Q: The target is a phage integrase central domain-containing protein from Cupriavidus, or one domain of it: MYQKDQDRIFKMVADEYLAEKEGQWTVKSAKHNRQLLHDHLYPAIGHRIMLSLSETDYQAILDRLCDNGMYETARKLRTRIHHVVAFAVEKGYASPSDLPFSPQRPLRA

The starting design is an antibody Fv, numbered sequentially along each chain: VH: QVQLQQWGAGLLKPSETLSLTCAVYGVSITNSLLYWIRQPPGKGLEWIGEIYNSEYTNYNPSLKSRVTISVDTSKNQFSLKLSSVTAADTAVYYCARFSVTREGGTKVLLAIWGQGTMVTVSS VL: DIQMTQSPSSLSASVGDRVTITCRASQSVNNNLNWYQQKPGKAPKLLIYAASRLGSGVPSRFSGSGSGTDFTLTISSLQPEDFATYYCQQDFTEPLTFGQGTKLEIK

A model of the two together, with the target as the first chain:
């Protein structure tokens, strides 16, 4: 069941995800995960309405990291994207078909 | 039906502060992605900035030191202030709301714009 | 900032013509490319988003294509109401930037 409010921006959802999950991580991991989103997602998509994003939007960010040789950052970011998307579905902000993202898609070599 | 109506002073002197207001009808301004965009006469469009939920603002770096965008949820309105204006700030100013709607179950991006306000800064 | 360059700056065409307008980004914007139509004295209207997806209520004679740096708006059979100025705009990264516009006039 989806909420009427379909205009949540990505940064708002991701910040909510971080706030809800931080208590489950070590202090170091919480800082790292927050920094990962702030450095690599928010500049490109933080301002966008989350339901307007496609898998292509997420993949473009991962591809840029890989093209710059940042493969481990890209892998960690892929995991965070998957969890933010799953969090949005769990909260009822979207259906799985509204927010397609496959964490099994190989990163660009 | 969603509509945006905007107003504010249309004639300013250099150094004054431009102040425009945009009212949103037919939907709550809460969780709305809201933009200000301007267009100098005979020229193209320039993004001024955006606000979401009173907290998430981004401004065009070329204007950032002079611009403030704010929301008044009690009136369902948002506003633009641009300080220290010069003749270069003469333009039509537009407010806009971007949203996702569904047409037959398919997500579609919708943009609703205000009618525009001509602001002239005298020389 | 990502610069958006449209071509041509203006063109004249007749009702029924197929019209093509191009937009080039100074760096890749993937598919984050929107097209707007603006008539004199009116606010812009969203035509195309995500390079190729039609906005709400937009007639199917409008189409968009391209990815990366090179994008095209096509009007398959020009109608009298299509004479306007057209702008591309990237929303891949801030600041959001527009092309300089293409004015489509009646021949």
């Amino acid at each position: 069941m989806y909420q009427k409010d379909q205009d949540r921006i990505f940064k708002m959802v991701a910040d909510e995800y971080l706030a809800e999950k931080e208590g489950q991580w070590t202090v170091k991991s919480a800082k790292h995960n927050r920094q990962l989103l702030h450095d690599h997602l928010y500049p490109a998509i933080g301002h966008r309405i989350m339901l307007s994003l496609s898998e292509t939007d997420y993949q473009a960010i991962l591809d840029r990291l890989c093209d710059n040789g940042m493969y481990e950052t890209a892998r960690k970011l892929r995991t965070r994207i998957h969890h933010v998307v799953a969090f949005a579905v769990e909260k009822g902000y979207a259906s799985p078909s509204d927010l397609p993202f496959s964490p099994q898609r190989p990163l660009r070599a | 039906q969603v509509q945006l109506q905007q107003w504010g002073a249309g004639l300013l002197k250099p150094s004054e502060t431009l102040s425009l207001t945009c009212a949103v009808y037919g939907v709550s301004i809460t969780n709305s992605l809201l933009y200000w965009i301007r267009q100098p006469p005979g020229k193209g469009l320039e993004w001024i900035g955006e606000i979401y939920n009173s907290e998430y603002t981004n401004y065009n770096p070329s204007l950032k030191s002079r611009v403030t965008i704010s929301v008044d949820t009690s009136k369902n309105q948002f506003s633009l202030k641009l300080s220290s204006v010069t003749a270069a700030d003469t333009a039509v100013y537009y407010c806009a709301r971007f949203s996702v709607t569904r047409e037959g179950g398919t997500k579609v991006l919708l943009a609703i714009w205000g009618q525009g306000t001509m602001v002239t800064v005298s020389s | 900032d990502i610069q958006m360059t449209q071509s041509p700056s203006s063109l004249s065409a007749s009702v029924g013509d197929r019209v093509t307008i191009t937009c080039r980004a100074s760096q890749s914007v993937n598919n984050n490319l929107n097209w707007y139509q603006q008539k004199p004295g009116k606010a812009p209207k969203l035509l195309i988003y995500a390079a190729s997806r039609l906005g709400s209520g937009v007639p199917s004679r409008f189409s968009g294509s391209g990815s990366g740096t090179d994008f095209t708006l096509t009007i398959s059979s020009l109608q009298p109401e299509d004479f306007a100025t057209y702008y591309c705009q990237q929303d891949f990264t801030e600041p959001l930037t527009f092309g300089q516009g293409t004015k489509l006039e009646i021949k």

How does it sit?

A: Every structure and binding outcome here is computed, not measured. Heavy-chain L33, Y52 and Y56 cover target I9 and its surroundings, while heavy-chain N31 hydrogen-bonds to target D5. In CDR-H3, R97 and R102 form salt bridges with target D7 and D98, V100 rests against target I49, L51 and S52, and K107 meets target L51 and D98.

Q: The first round combines heavy-chain Y52R and Y56H with light-chain N32L. In CDR-H2, Y52 lies against target R8, I9 and M12, and Y56 against I9, K11 and M12. N32 grazes target R48 and D57. Is predicted binding diminished?

A: Yes, greatly. No reliable pose emerges. The tyrosines may be needed to cover I9 and M12, but the mutations can't be separated.

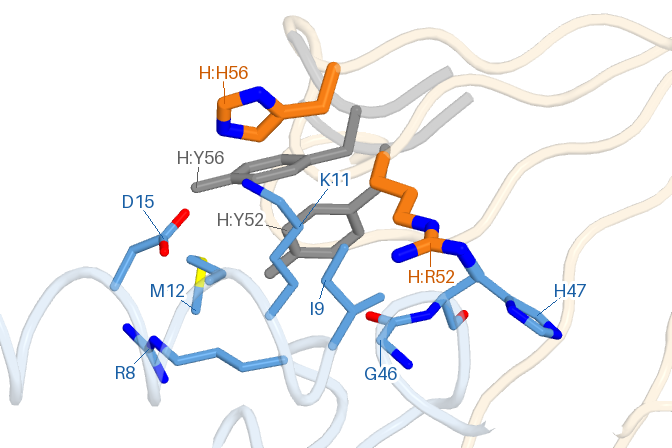
Heavy-chain Y52R and Y56H by target R8, I9, K11 and M12, with old side chains gray, new ones orange and target residues blue. Dashes in these pictures mark polar contacts in a single prediction; the discussion ignores those that don't recur across predictions.

Q: Heavy-chain L33, in CDR-H1, contacts target I9 and I49, and light-chain L96 brushes target H47. What is the expected outcome of heavy-chain L33E and Y52L with light-chain L96N?

A: Probably much diminished binding, with the pose uncertain. Burying a charge between isoleucines could contribute.

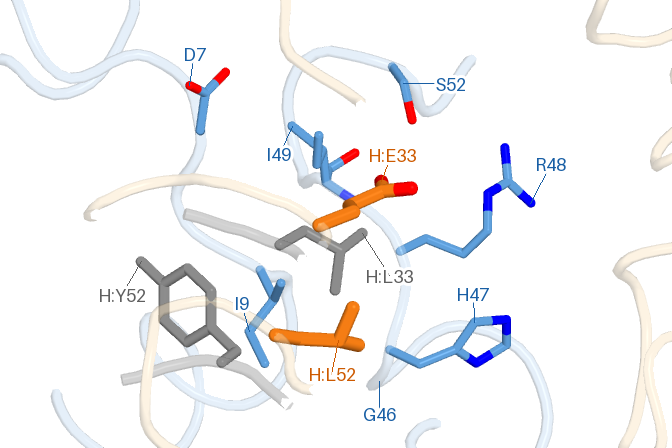
Heavy-chain L33E and Y52L, overlaid on the earlier pose, by target I9 and I49.

Q: Heavy-chain N58 has no lasting target contact. Would heavy-chain N58F, with Y52R beside target R8, be a predicted gain or loss?

A: A large loss, without a dependable pose. Repulsion between the arginines is one possible cause.

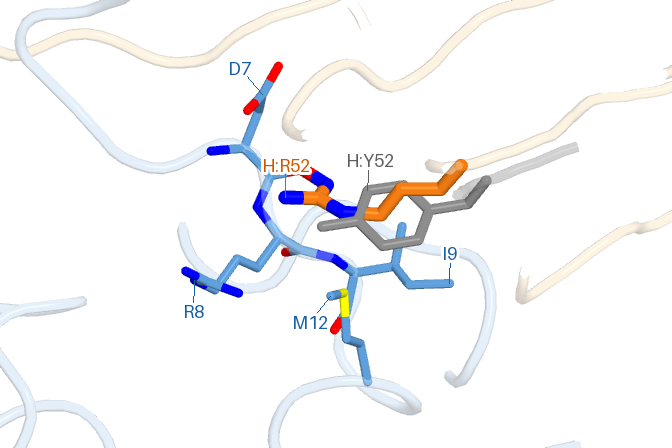
Heavy-chain Y52R by target D7, R8, I9 and M12.

Q: Heavy-chain S99 skims target D7 and I49, and light-chain F92 skims target A44 and R64. Are heavy-chain Y56R and S99H with light-chain F92D predicted to improve on the running best?

A: No, a big step backward. The placement is unresolved, so contacts can't explain it.

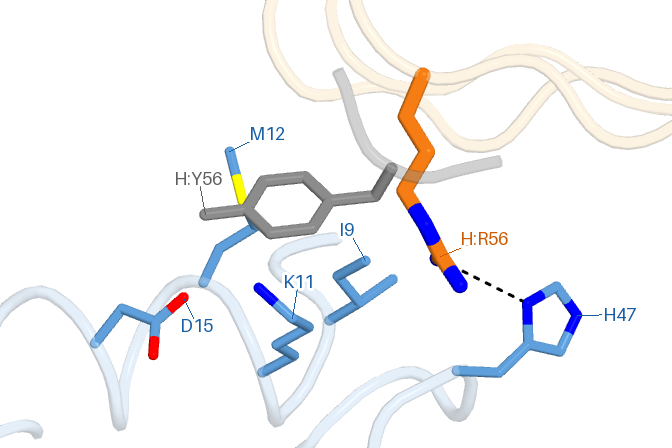
Heavy-chain Y56R by target I9, K11 and M12.

Q: Light-chain D91, in CDR-L3, grazes target H47 and R48. Is predicted binding diminished by light-chain D91P and F92L with heavy-chain Y52R?

A: Yes, sharply, and no trustworthy pose remains. Proline might distort the loop, though Y52R is again a suspect.

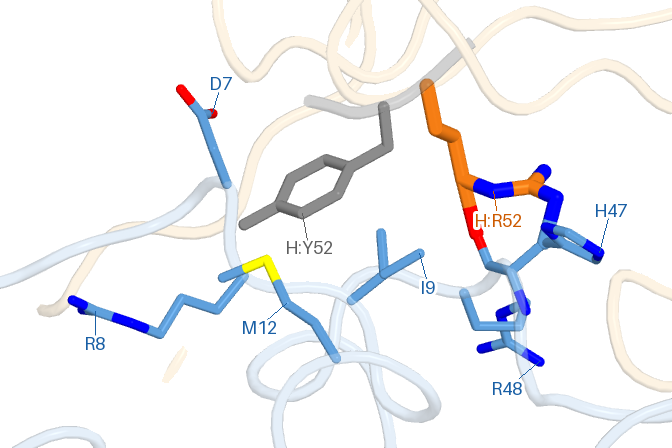
Heavy-chain Y52R by target R8, I9, M12, H47 and R48.

Q: What is the expected outcome of light-chain D91N alone, at that same spot by target H47 and R48?

A: Probably improved binding, and it becomes the running best. N91 makes a backbone hydrogen bond with H47 and settles against R48. A neutral amide may tolerate burial better than a carboxylate, even near arginine.

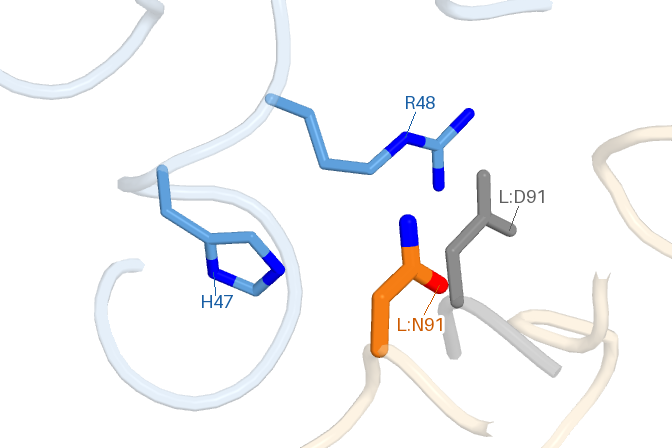
Light-chain D91N by target H47 and R48.

Q: Heavy-chain Y56 now also hydrogen-bonds to target D15, and light-chain N31 to target D57. Would heavy-chain L33Y and Y56E with light-chain N31D be a predicted gain or loss?

A: A large loss, with no credible pose. Both new acids replace partners of target aspartates, so repulsion is plausible.

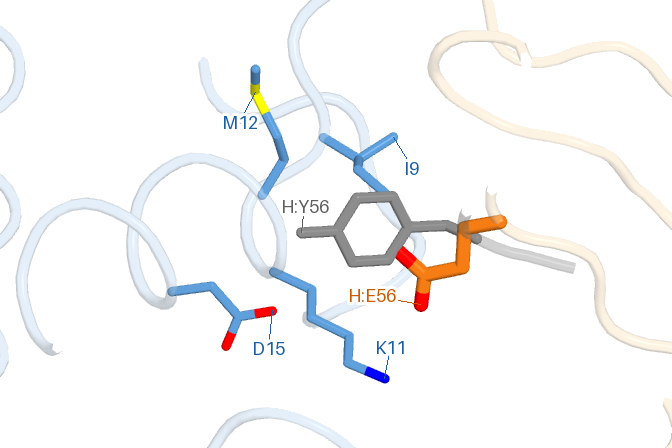
Heavy-chain Y56E, overlaid on the earlier pose, by target I9, K11, M12 and D15.

Q: Heavy-chain R97 pairs with target D7. Are heavy-chain R97T and Y56I predicted to improve on the running best?

A: No, a big step backward, leaving the pose in doubt. Threonine can't form that salt bridge and isoleucine lacks tyrosine's ring and hydroxyl. Either could matter.

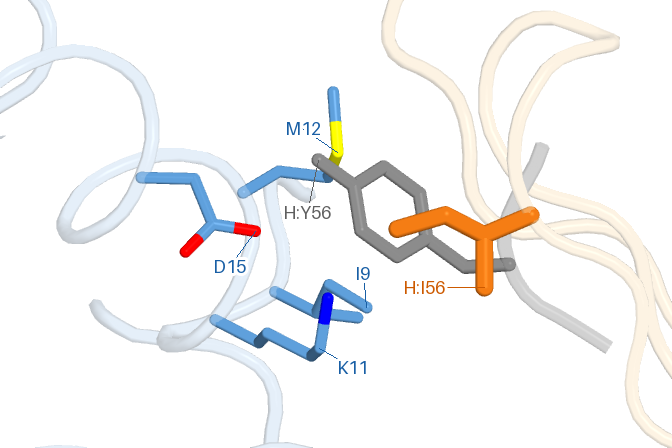
Heavy-chain Y56I by target I9, K11, M12 and D15.

Q: In CDR-L3, F92 now leans on target A44 and R64, and T93 brushes target P43. Is predicted binding diminished by light-chain F92T and T93G?

A: No, it is enhanced, and both carry forward. T92 only grazes P43, A44 and H47, while G93 still brushes P43. Contacts don't explain the gain, though smaller residues might let the loop settle.

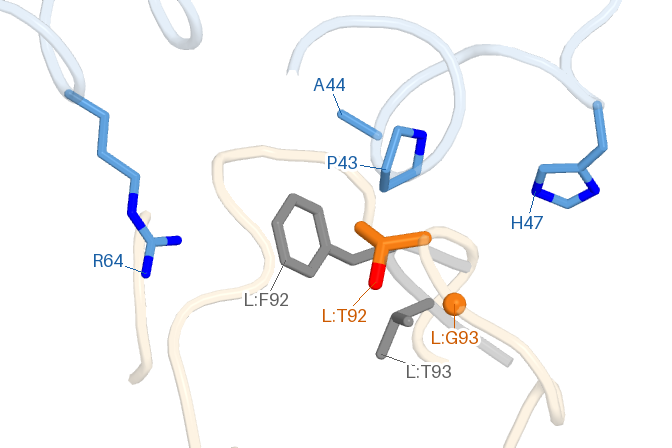
Light-chain F92T and T93G by target P43, A44, H47 and R64.

Q: Heavy-chain Y56 still covers target I9, K11 and M12. What is the expected outcome of Y56R alone?

A: Probably much diminished binding. R56 holds no lasting contact and the pose shifts. Heavy-chain N53 reaches target M12, but heavy-chain Y52 leaves target R8. Light-chain N91 loses its bond to target H47, and light-chain R53 nears the like-charged target R48. The tyrosine seems to anchor the arrangement.

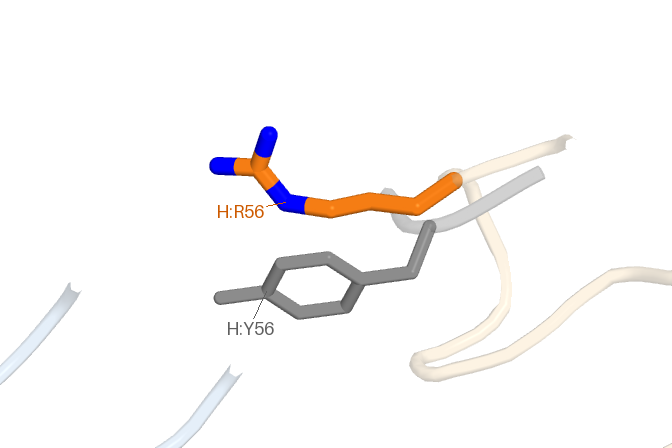
Heavy-chain Y56R, with the old binder overlaid on the new pose and no target residue near enough to draw.

Q: Would heavy-chain S99Y, where serine skims target D7 and I49, be a predicted gain or loss?

A: A large loss. Y99 presses against D7, but heavy-chain V100 loses target I49. The ring probably crowds CDR-H3 out of position.

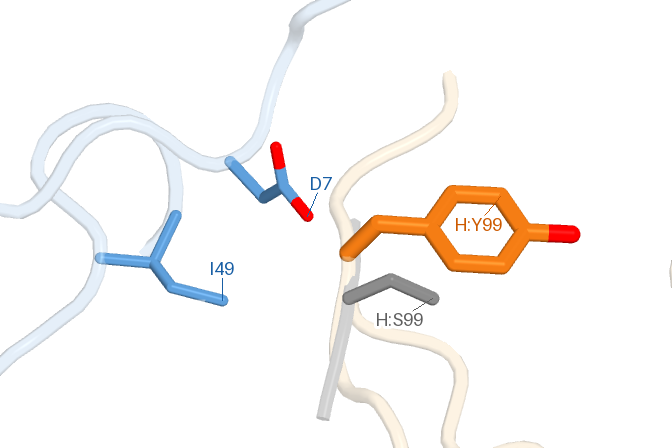
Heavy-chain S99Y by target D7 and I49.

Q: Is heavy-chain Y56L, over target I9, K11 and M12, predicted to improve on the running best?

A: No, a big step backward. Leucine only grazes those residues, so hydrophobicity without tyrosine's reach appears insufficient.

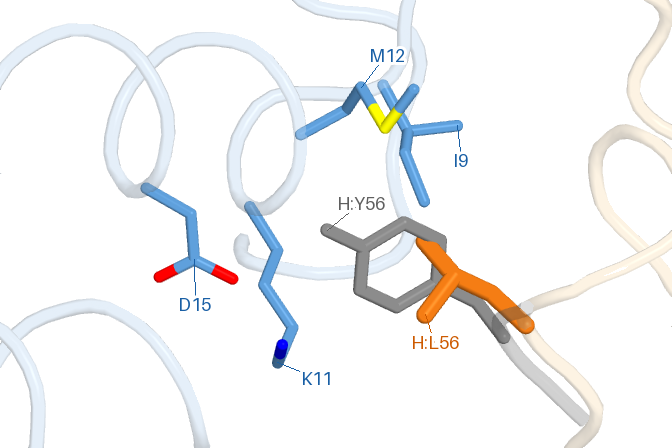
Heavy-chain Y56L by target I9, K11, M12 and D15.

Q: Heavy-chain K107 hydrogen-bonds to the backbones of target L51 and D98 and lies against D98. Is predicted binding diminished by K107M?

A: Yes, greatly, and no convincing pose survives. Methionine is similar in length but can't donate those bonds, which likely matters.

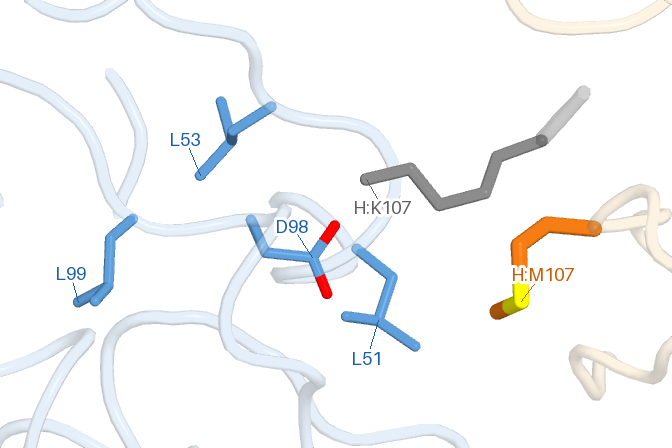
Heavy-chain K107M by target L51, L53, D98 and L99.

Q: Light-chain A50, in CDR-L2, just reaches target R48 and D57. What is the expected outcome of A50M?

A: Probably much diminished binding, although M50 makes fuller contact with both. A bulky nonpolar group may crowd these charges or keep water from them.

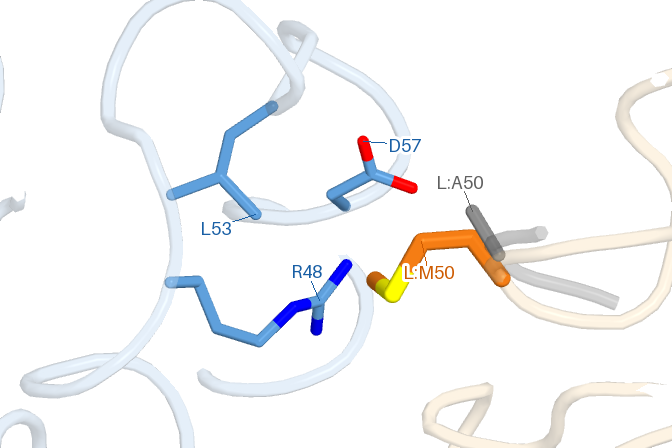
Light-chain A50M by target R48, L53 and D57.

Q: The heavy-chain tyrosines still flank target I9 and M12, and light-chain T92 grazes target P43, A44 and H47. Would heavy-chain Y52F and Y56A with light-chain T92V be a predicted gain or loss?

A: A large loss. F52 keeps only M12, A56 loses hold, and V92 brushes just P43 and A44. Heavy-chain N53 reaches M12, but light-chain N91 loses its bond to H47. Uncovering I9 probably contributes.

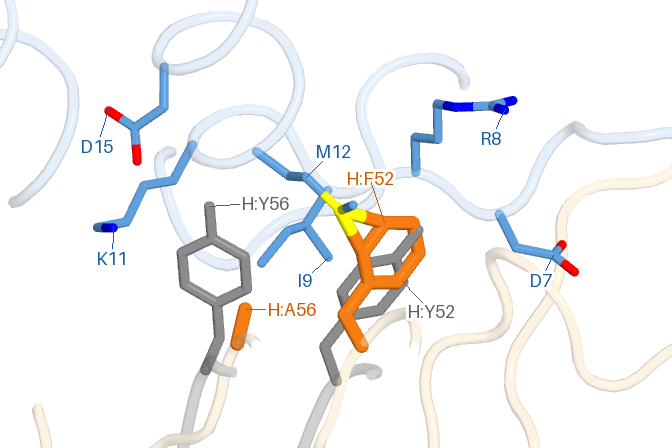
Heavy-chain Y52F and Y56A by target R8, I9, K11 and M12.

Q: Light-chain N30, in CDR-L1, skims target A44, A60, I61 and R64, while light-chain E94 has no lasting contact. Heavy-chain K107 still bonds to target L51 and D98. Are light-chain N30Y and E94F with heavy-chain K107N predicted to improve on the running best?

A: Yes, an improvement, and all are kept. Y30 fills out the patch N30 skimmed, F94 rests against target H47, and N107 hydrogen-bonds to D98 and the L51 backbone. Heavy-chain N31 gains contact with target R8, and light-chain N31 and T92 with target D57 and A44. The rings plausibly bury more surface while asparagine preserves polar bonding, but no mutation can be credited alone.

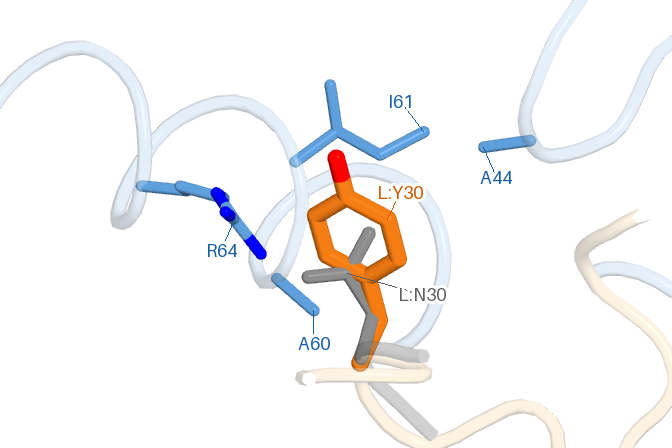
Light-chain N30Y by target A44, A60, I61 and R64.

Q: Heavy-chain Y56 now touches target H47 as well as I9, K11 and M12, and light-chain L96 also contacts H47. Is predicted binding diminished by heavy-chain Y56F with light-chain L96Y?

A: Yes, diminished. F56 merely grazes K11, and Y96 grazes H47. Heavy-chain N31 slips off target R8, and light-chain N31 and N32 lose close contact with target D57 and R48. The missing hydroxyl or the added bulk could be responsible.

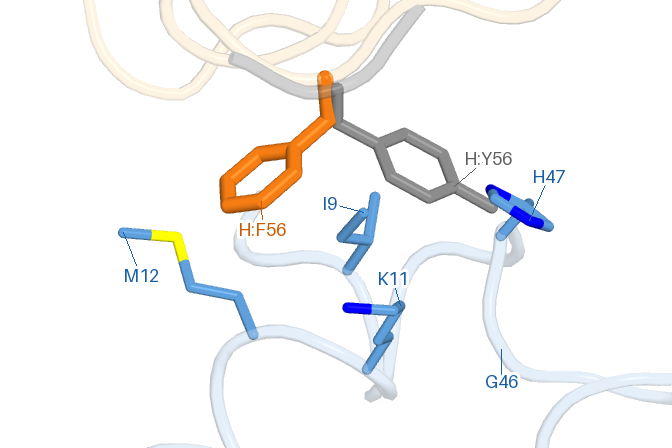
Heavy-chain Y56F by target I9, K11, M12 and H47.

Q: Which design is best overall?

A: The one with heavy-chain K107N and light-chain N30Y, D91N, F92T, T93G and E94F. Its modelled interface is confident, and it is predicted to bind far better than the start: VH: QVQLQQWGAGLLKPSETLSLTCAVYGVSITNSLLYWIRQPPGKGLEWIGEIYNSEYTNYNPSLKSRVTISVDTSKNQFSLKLSSVTAADTAVYYCARFSVTREGGTNVLLAIWGQGTMVTVSS VL: DIQMTQSPSSLSASVGDRVTITCRASQSVYNNLNWYQQKPGKAPKLLIYAASRLGSGVPSRFSGSGSGTDFTLTISSLQPEDFATYYCQQNTGFPLTFGQGTKLEIK

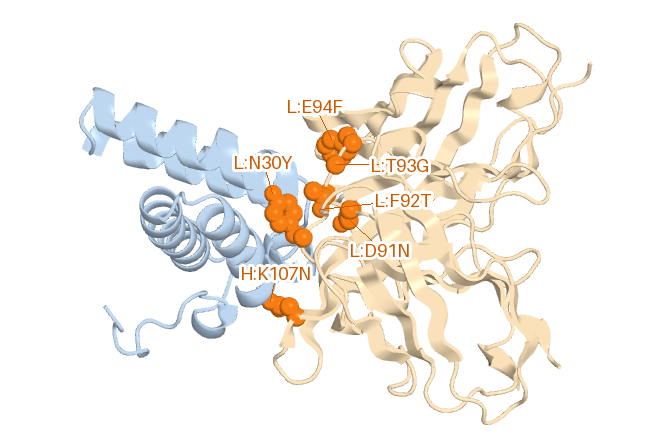
The final complex, with the target pale blue, the binder pale orange and side chains changed from the start as orange spheres.

Q: What does this target want from a binder?

A: The predictions favor heavy-chain L33, Y52 and Y56 around target I9 and M12, with the clearest evidence for tyrosine at 56. They favor keeping heavy-chain R97 and R102 opposite target D7 and D98, V100 against target I49, and a hydrogen-bond donor at heavy-chain 107. On the light chain, they favor neutral N91 by target H47 and R48, small residues at 92 and 93, and aromatics at 30 and 94, though those pairs appear only as combined changes. They disfavor replacing the CDR-H2 tyrosines, methionine at heavy-chain 107, and bulk at heavy-chain 99 or light-chain 50, where closer contact comes with weaker predicted binding.